This site poses a problem of mixed chemistry. Acidic and basic side chains lie among hydrophobic ones, across strands, helices and loops, so an antibody must bury greasy surface without stranding a charge. The target is a bacterial dinitrogenase iron-molybdenum cofactor biosynthesis domain-containing protein. Every structure and change in binding here is computed rather than measured.

Target sequence: MKIAVPLFNERISPHFGRSSRVLVVEVEDGVISRRAVVNVGGEKPFVIARRLVELGVDRLLCGGIQACCKEWLFRQGVSVVDNQMGVADEVLCRMLEAQSERTEGR

Starting antibody Fv: VH: EVQLVQSGAEVKKPGASVKVSCKASGYTFTKYLISWVRQAPGQRLEWMGYIAPKSGKTKYNEKFTGRVTITRDTSASTAYMELSSLRSEDTAVYYCARSLGSRRVFYQGILAYWGQGTLVTVSS VL: DIQMTQSPSSLSASVGDRVTITCRASQDIFSFLNWYQQKPGKAPKLLLYYTSRLQSGVPSRFSGSGSGTDYTLTISSLQPEDFATYFCQQYFDVSLTFGGGTKVEIK

The two are predicted to dock like this:
């Protein structure tokens, strides 16, 4: 599963469309298999969204996001978890732990 | 108290194999990654690989792929590292180390707790 | 692999001195960097993680900073027990790599 997290320094960017960098994480069997950072500085929000789809992102973990971008990403098969805040790795870890618990509990 | 206790020093001939054990205590063994790291005399630390003890999933440094095997016995709370086709340059202290946090992404790769080390000497 | 280069390879300092050790990565590692202390014949001890976060039980005279490719460990007032070798280590890549170390000798 490939997860994108727009960054402001080490934190989740408050605004999806204003991030200059996006952390992309590949997770296999509950562990990170790869990390990458994509530079998106100066790009318009919809251009960033298109790049995430082209990269094969399955899930976007972000702060605020324009409704049009969120809806378009949903139609492309991207799960958007919005209105998140805090240190990017910590928020990502909480999401992965919650996902793992649901899988184990099913 | 978290403890990692490793098996004793070993002397091997070139071409042999060695298997080092790492017995964990003071925590839930299956919740934390175990890495293996070696240090040849006067050299930098060199990461060999990890095991996720619950699933048994491993990742190896490509430098050692084909020669290193990391396993575990969850009932014994013990991880193992086996290095085959030993050479004199494999003479090193071998450490096991546990990550700072459980399966959390943030702590993966932060080696907070270390075994005492196992000296492996490869000589003719 | 991400190459880690430390400088200096060794240094001598007096008790009470401010000591600065640098670590450079071959690519941006986005603050995914740890620092370890190792005394002769002992396992490494984690000092700092994620560039600047202090591990439990580590004295506050140890601090870390940096971003991108360039990171520093600072000991604000060197103590006799700080005689050791210090290593940086990146964990941005799942294949972990360590610096060559900096040996700190007390003059």
């Amino acid at each position: 599963m490939k997860i994108a997290v727009p960054l402001f320094n080490e934190r989740i960017s408050p605004h999806f469309g204003r991030s200059s960098r996006v952390l992309v994480v590949e997770v296999e069997d509950g562990v990170i298999s790869r990390r990458a950072v994509v530079n998106v500085g100066g790009e318009k929000p919809f251009v960033i969204a298109r790049r995430l789809v082209e990269l094969g992102v399955d899930r976007l973990l972000c702060g605020g996001i324009q409704a049009c971008c969120k809806e378009w990403l949903f139609r492309q098969g991207v799960s958007v978890v919005d209105n998140q805040m805090g240190v990017a790795d910590e928020v990502l870890c909480r999401m992965l732990e919650a996902q793992s618990e649901r899988t184990e509990g099913r | 108290e978290v403890q990692l206790v490793q098996s004793g020093a070993e002397v091997k001939k070139p071409g042999a194999s060695v298997k080092v054990s790492c017995k964990a205590s003071g925590y839930t063994f299956t919740k934390y990654l175990i890495s293996w790291v070696r240090q040849a005399p006067g050299q930098r630390l060199e990461w060999m690989g990890y095991i996720a003890p619950k699933s048994g999933k491993t990742k190896y440094n490509e430098k050692f792929t084909g020669r290193v095997t990391i396993t575990r016995d969850t009932s014994a709370s013990t991880a193992y590292m086996e290095l085959s086709s030993l050479r004199s340059e494999d003479t090193a202290v071998y450490y096991c180390a546990r990550s700072l946090g459980s399966r959390r992404v943030f702590y993966q790769g932060i080696l907070a707790y270390w075994g005492q080390g196992t000296l492996v000497t490869v000589s003719s | 692999d991400i190459q880690m280069t430390q400088s200096p390879s060794s240094l001598s300092a007096s008790v009470g001195d401010r000591v600065t050790i640098t670590c450079r990565a071959s690519q941006d590692i986005f603050s995914f960097l740890n620092w370890y202390q190792q005394k002769p014949g002992k396992a490494p001890k984690l000092l700092l993680y994620y560039t600047s976060r202090l591990q439990s039980g580590v004295p506050s005279r140890f601090s870390g900073s940096g971003s991108g490719t360039d990171y520093t460990l600072t000991i604000s007032s060197l103590q006799p027990e700080d005689f050791a070798t210090y290593f940086c280590q990146q964990y941005f890549d799942v294949s972990l790599t360590f610096g060559g170390g900096t040996k700190v000798e007390i003059k």

Residues are numbered sequentially along each chain, not by an antibody scheme. Each variant is compared with its parent, the best design so far.

## Variant 1

With heavy-chain Q108Y and light-chain F30Y+V94D applied, predicted binding is reduced. The mutations add polar groups to the light chain and bulk to CDR-H3, but neither the start nor this variant docks reliably, so contacts cannot explain the decline.

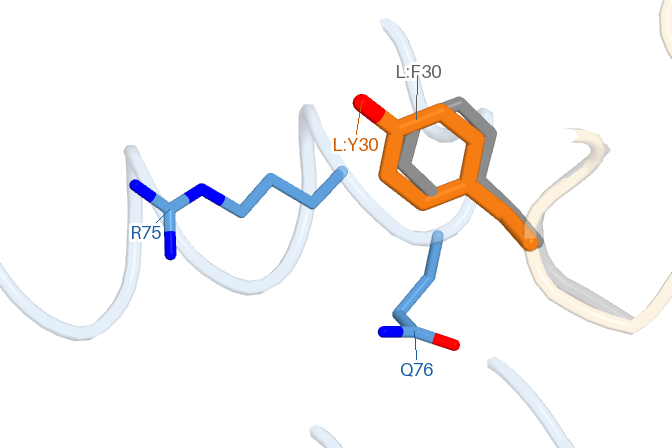
Light-chain F30Y near target R75 and Q76, with the old binder overlaid on the new pose (old side chain gray, new orange, target blue). These views use one predicted model apiece and draw its polar contacts as dashes; the description keeps to bonds found in a majority of the models.

## Variant 2

Light-chain F30V+Y50L is predicted to bind more tightly than the start and becomes the parent. A credible pose appears, with light-chain V30 against target L7 and light-chain L50 grazing target V87. Small aliphatic groups plausibly suit these hydrophobic partners, though neither mutation is tested alone.

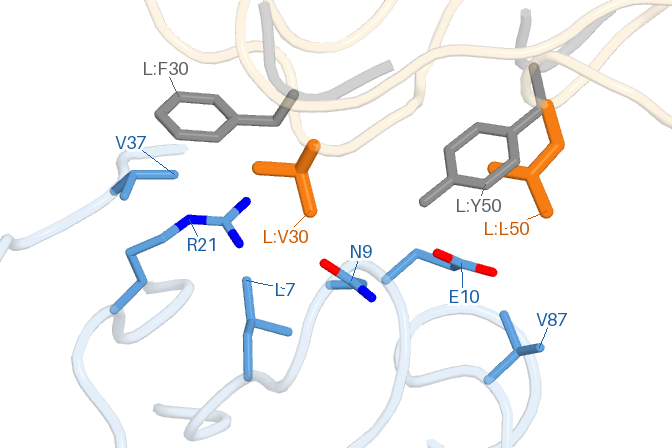
Light-chain F30V+Y50L with target L7, E10, R21 and V87.

## Variant 3

Heavy-chain A52G+F106L compromises predicted affinity. In the parent, heavy-chain F106 lies against target D89, E90 and C93, while heavy-chain A52 has no lasting partner. The variant's pose is uncertain. Leucine may fit that patch poorly, or glycine may loosen CDR-H2.

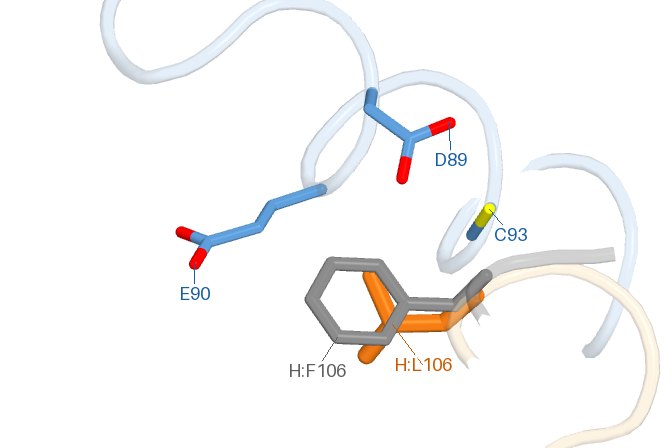
Heavy-chain F106L with target D89, E90 and C93.

## Variant 4

With heavy-chain R103I and light-chain F32R applied, modelled binding falls sharply, and no dependable pose remains. Heavy-chain R103 only brushes target E97 in the parent, but light-chain F32 rests on target R35 and D89. Arginine there would trade a flat packing surface for a positive charge beside another arginine.

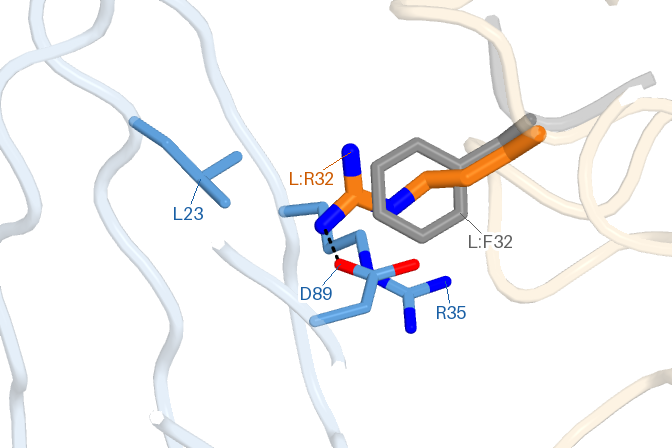
Light-chain F32R with target L23, R35 and D89.

## Variant 5

Heavy-chain K57N with light-chain V30E+F92W is predicted to bind more loosely than the parent, and its placement is unclear. Heavy-chain K57 gives up the charge that pairs with target D29, and light-chain V30, beside target L7, turns acidic. Light-chain F92 covers target L23, R35, A36 and V37 and hydrogen-bonds to R35 through its backbone; tryptophan might crowd that fit.

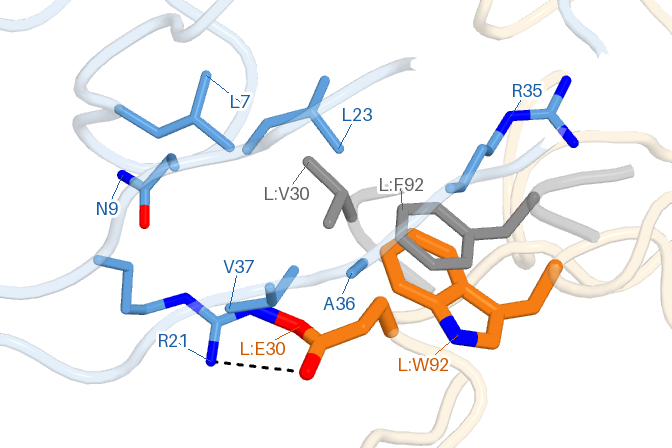
Light-chain F92W+V30E with target L7, L23, R35, A36 and V37.

## Variant 6

Heavy-chain Q108E with light-chain D28S severely compromises predicted affinity, leaving no trustworthy pose. Heavy-chain Q108 leans on target I32 and hydrogen-bonds to its backbone. Glutamate has the same shape but lacks the amide's ability to donate a hydrogen bond. Serine, meanwhile, cannot replace the salt bridge from light-chain D28 to target R21.

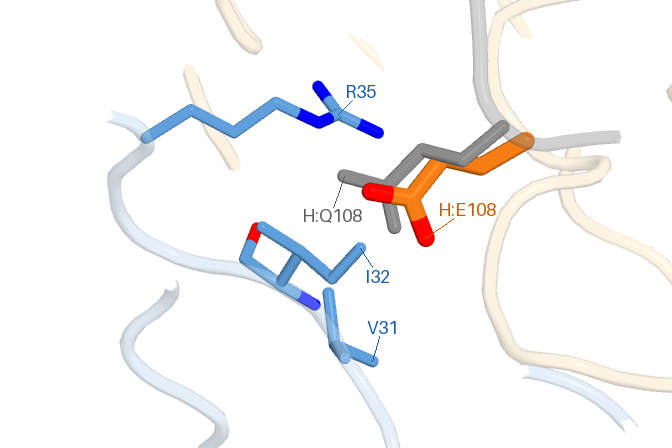
Heavy-chain Q108E with target V31, I32 and R35.

## Variant 7

With heavy-chain R103L+F106M and light-chain R53I applied, computed binding is reduced, and the model cannot settle the complex. Light-chain R53 forms a salt bridge with target E90 in the parent, and heavy-chain R103 lies near target E97. Removing both charges is expected to weaken attraction to this acidic helix, although the lost heavy-chain ring may also matter.

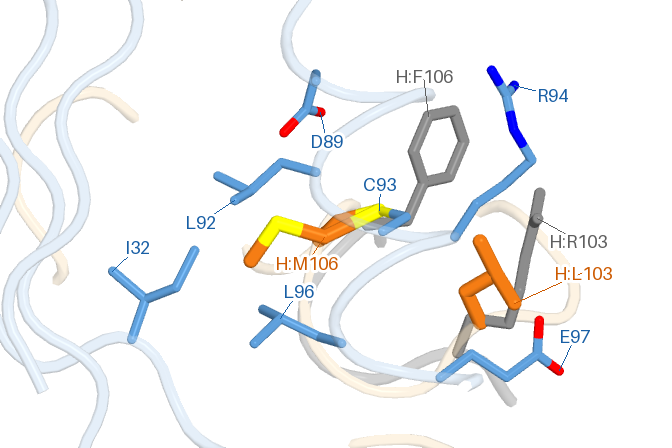
Heavy-chain F106M+R103L with target D89, C93 and E97.

## Variant 8

Heavy-chain F106Y with light-chain F32W is predicted to be a weaker binder than the parent. Both original phenylalanines touch target D89, so enlarging them together could crowd one spot. With the pose now doubtful, this remains an inference.

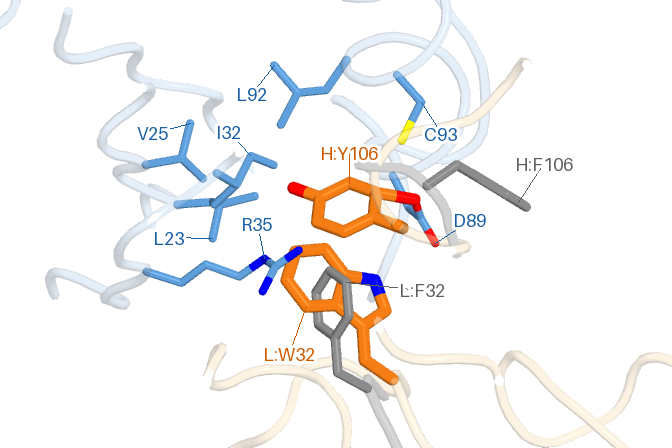
Heavy-chain F106Y and light-chain F32W with target L23, R35, D89 and C93.

## Variant 9

Heavy-chain K57Y+Q108A greatly compromises predicted affinity, and the docking becomes unreliable. Tyrosine cannot form the lysine's salt bridge to target D29, and alanine cannot make the glutamine's hydrogen bond to target I32. Losing both may unfasten the heavy chain from this stretch.

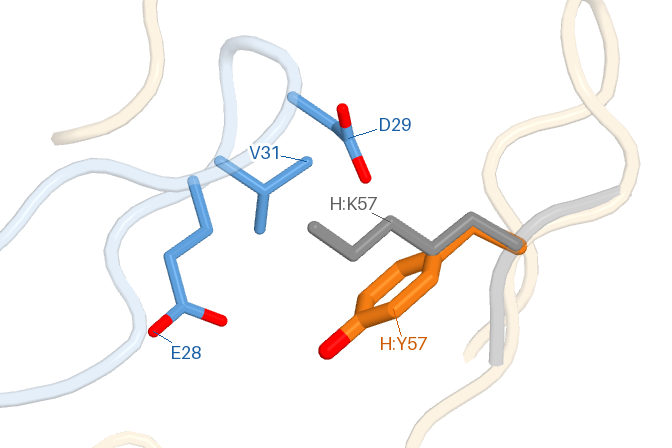
Heavy-chain K57Y with target E28, D29 and V31.

## Variant 10

With heavy-chain Y50W and light-chain F32E applied, expected binding drops steeply, with no convincing pose. The parent's heavy-chain Y50 only skims target V31 and I32. At light-chain 32, glutamate could attract target R35 but would repel target D89. Neither charge has helped here, suggesting that the phenyl ring's packing matters, though each attempt includes another mutation.

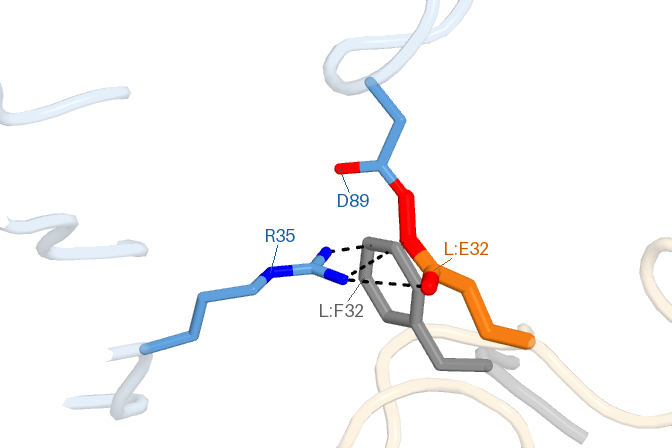
Light-chain F32E with target R35 and D89.

## Variant 11

Heavy-chain F106G with light-chain S31G+L50Y is predicted to be tighter than the parent and replaces it. The restored light-chain Y50 packs against target E10, V87 and D89, far more surface than leucine reached. Heavy-chain G106 only grazes target R35, D89 and C93, and light-chain G31 eases away from target E10. Elsewhere, light-chain F32 reaches target L23, and heavy-chain R104 gains a hydrogen bond to target S100 and a salt bridge to target E104.

The heavy-chain ring is thus dispensable in this combination. Leucine, methionine and tyrosine all retained bulk there, whereas glycine may let the loops settle closer.

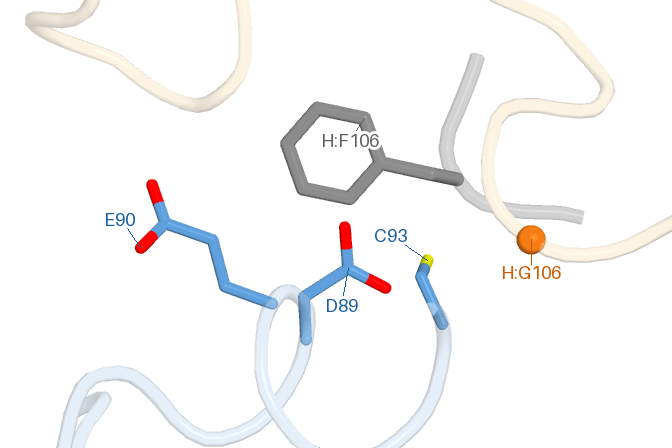
Heavy-chain F106G with target D89, E90 and C93.

## Variant 12

Light-chain R53L+F92Y compromises predicted affinity. Light-chain Y92 keeps its packing on target R35, A36 and V37 and adds a hydrogen bond to the V37 backbone. Heavy-chain Y107 and Q108 also gain contacts. However, light-chain L53 cannot form a salt bridge with target E90, a loss that seems to outweigh these additions.

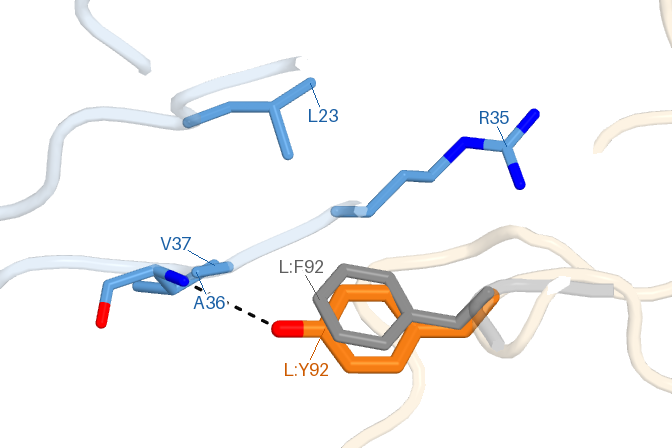
Light-chain F92Y with target L23, R35, A36 and V37.

## Variant 13

With heavy-chain K57F+Y107M applied, predicted binding is reduced. The lysine pairs with target E28 and D29 and rests on V31, while the tyrosine touches target C93. Neither replacement finds a steady partner, and contacts to target S100 and E10 fade elsewhere. Every uncharged replacement of heavy-chain K57 has appeared in a losing variant, consistent with an acidic loop favoring a cation.

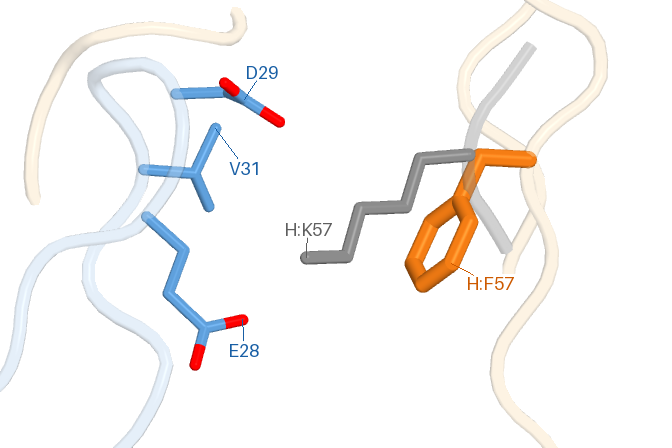
Heavy-chain K57F with target E28, D29 and V31.

## Variant 14

Light-chain G31D+Y50G+Y91W is expected to be much looser than the parent and has no reliable pose. It places an acid near target E10 and strips away the ring covering target E10, V87 and D89. Tryptophan might also disturb the backbone hydrogen bond from light-chain 91 to target R35.

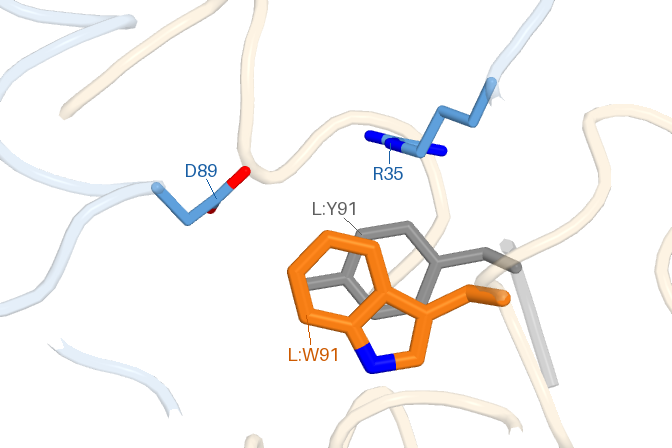
Light-chain Y91W with target R35 and D89.

## Variant 15

Heavy-chain A52L+V105A boosts predicted affinity and becomes the parent. Heavy-chain L52 packs on target V31, which alanine only brushed. Heavy-chain A105 keeps target I32 but lets go of G30 and L96. Light-chain F92 regains target L23, while heavy-chain K57 leaves target V31 and the contacts from heavy-chain R104 to target S100 and light-chain Y50 to target E10 lapse. Better hydrophobic fit may explain the gain, but the two mutations share the credit.

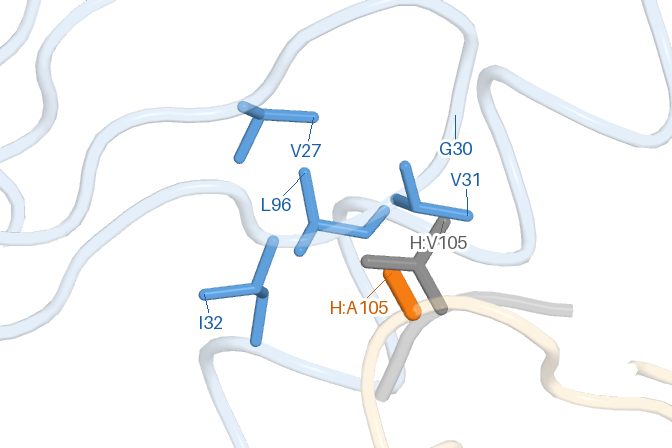
Heavy-chain V105A with target G30, V31, I32 and L96.

## Variant 16

With heavy-chain R104Q and light-chain Y91S applied, modelled binding is reduced. Heavy-chain R104 has no steady partner in this parent, whereas glutamine packs on target L96 and E97. Light-chain S91 preserves the backbone hydrogen bond to target R35. These contacts do not explain the decline.

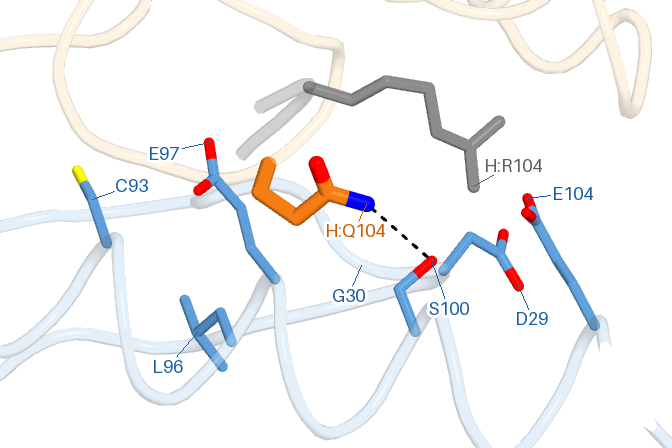
Heavy-chain R104Q with target L96, E97, S100 and E104.

## Variant 17

Heavy-chain S102W+R103T with light-chain G31D is predicted to be far looser than the parent. Heavy-chain W102 loses serine's light touch on target E97, and heavy-chain T103 merely grazes E97 where arginine packed against it. Light-chain D31 sits close to target E10, a likely repulsion. A new salt bridge from heavy-chain K54 to target E104 apparently cannot compensate.

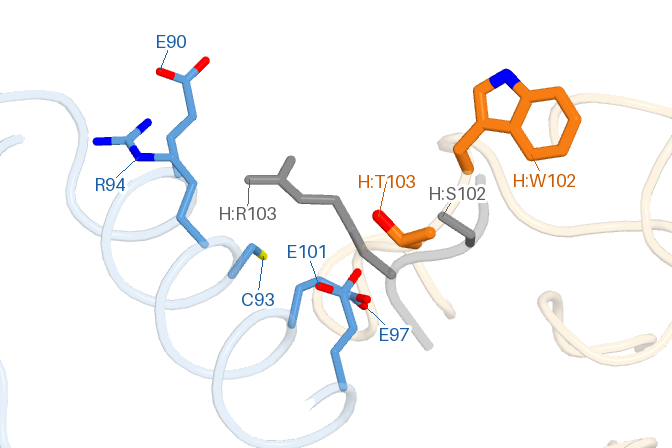
Heavy-chain R103T+S102W with target C93, E97 and E101.

## What the target asks of a binder

The best design is variant 15, carrying heavy-chain A52L+V105A+F106G and light-chain F30V+S31G. It has a confidently modelled interface and is predicted to bind far better than the start.

Final sequence: VH: EVQLVQSGAEVKKPGASVKVSCKASGYTFTKYLISWVRQAPGQRLEWMGYILPKSGKTKYNEKFTGRVTITRDTSASTAYMELSSLRSEDTAVYYCARSLGSRRAGYQGILAYWGQGTLVTVSS VL: DIQMTQSPSSLSASVGDRVTITCRASQDIVGFLNWYQQKPGKAPKLLLYYTSRLQSGVPSRFSGSGSGTDYTLTISSLQPEDFATYFCQQYFDVSLTFGGGTKVEIK

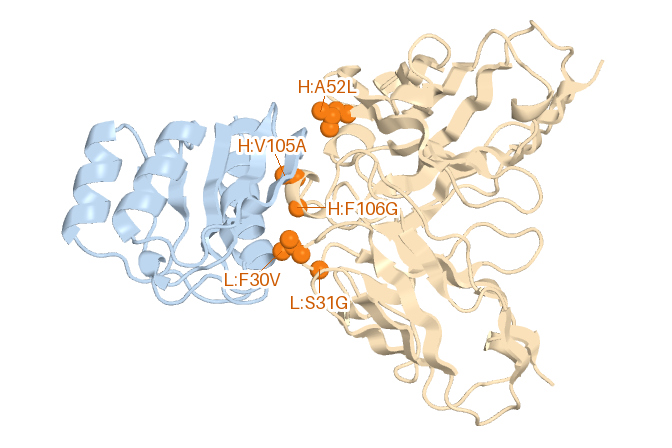
The final complex, with the target pale blue, the binder pale orange and side chains that differ from the start as orange spheres.

The predictions favor close packing along the target's strands. Light-chain F92 covers target L23 and R35 through V37, light-chain V94 meets target S33, and the backbones of light-chain 91 and 92 hydrogen-bond to target R35. Light-chain F32 and Y50 supply flat rings over target L23, R35, V87 and D89. On target V31 and I32, the favored set is heavy-chain leucine at 52, alanine at 105 and a hydrogen-bonding glutamine at 108, with room left by glycine at 106.

Around this core, the predictions favor complementary charges: heavy-chain K57 for target D29, heavy-chain R103 near target E97, light-chain R53 for target E90, and light-chain D28 for target R21, although D28 also lies near the like-charged target E10. They discourage neutralizing those residues, charging light-chain 32, adding another acid beside target E10, or enlarging the packed rings to tryptophan. Because every variant combines mutations, these preferences are inferences from the whole series.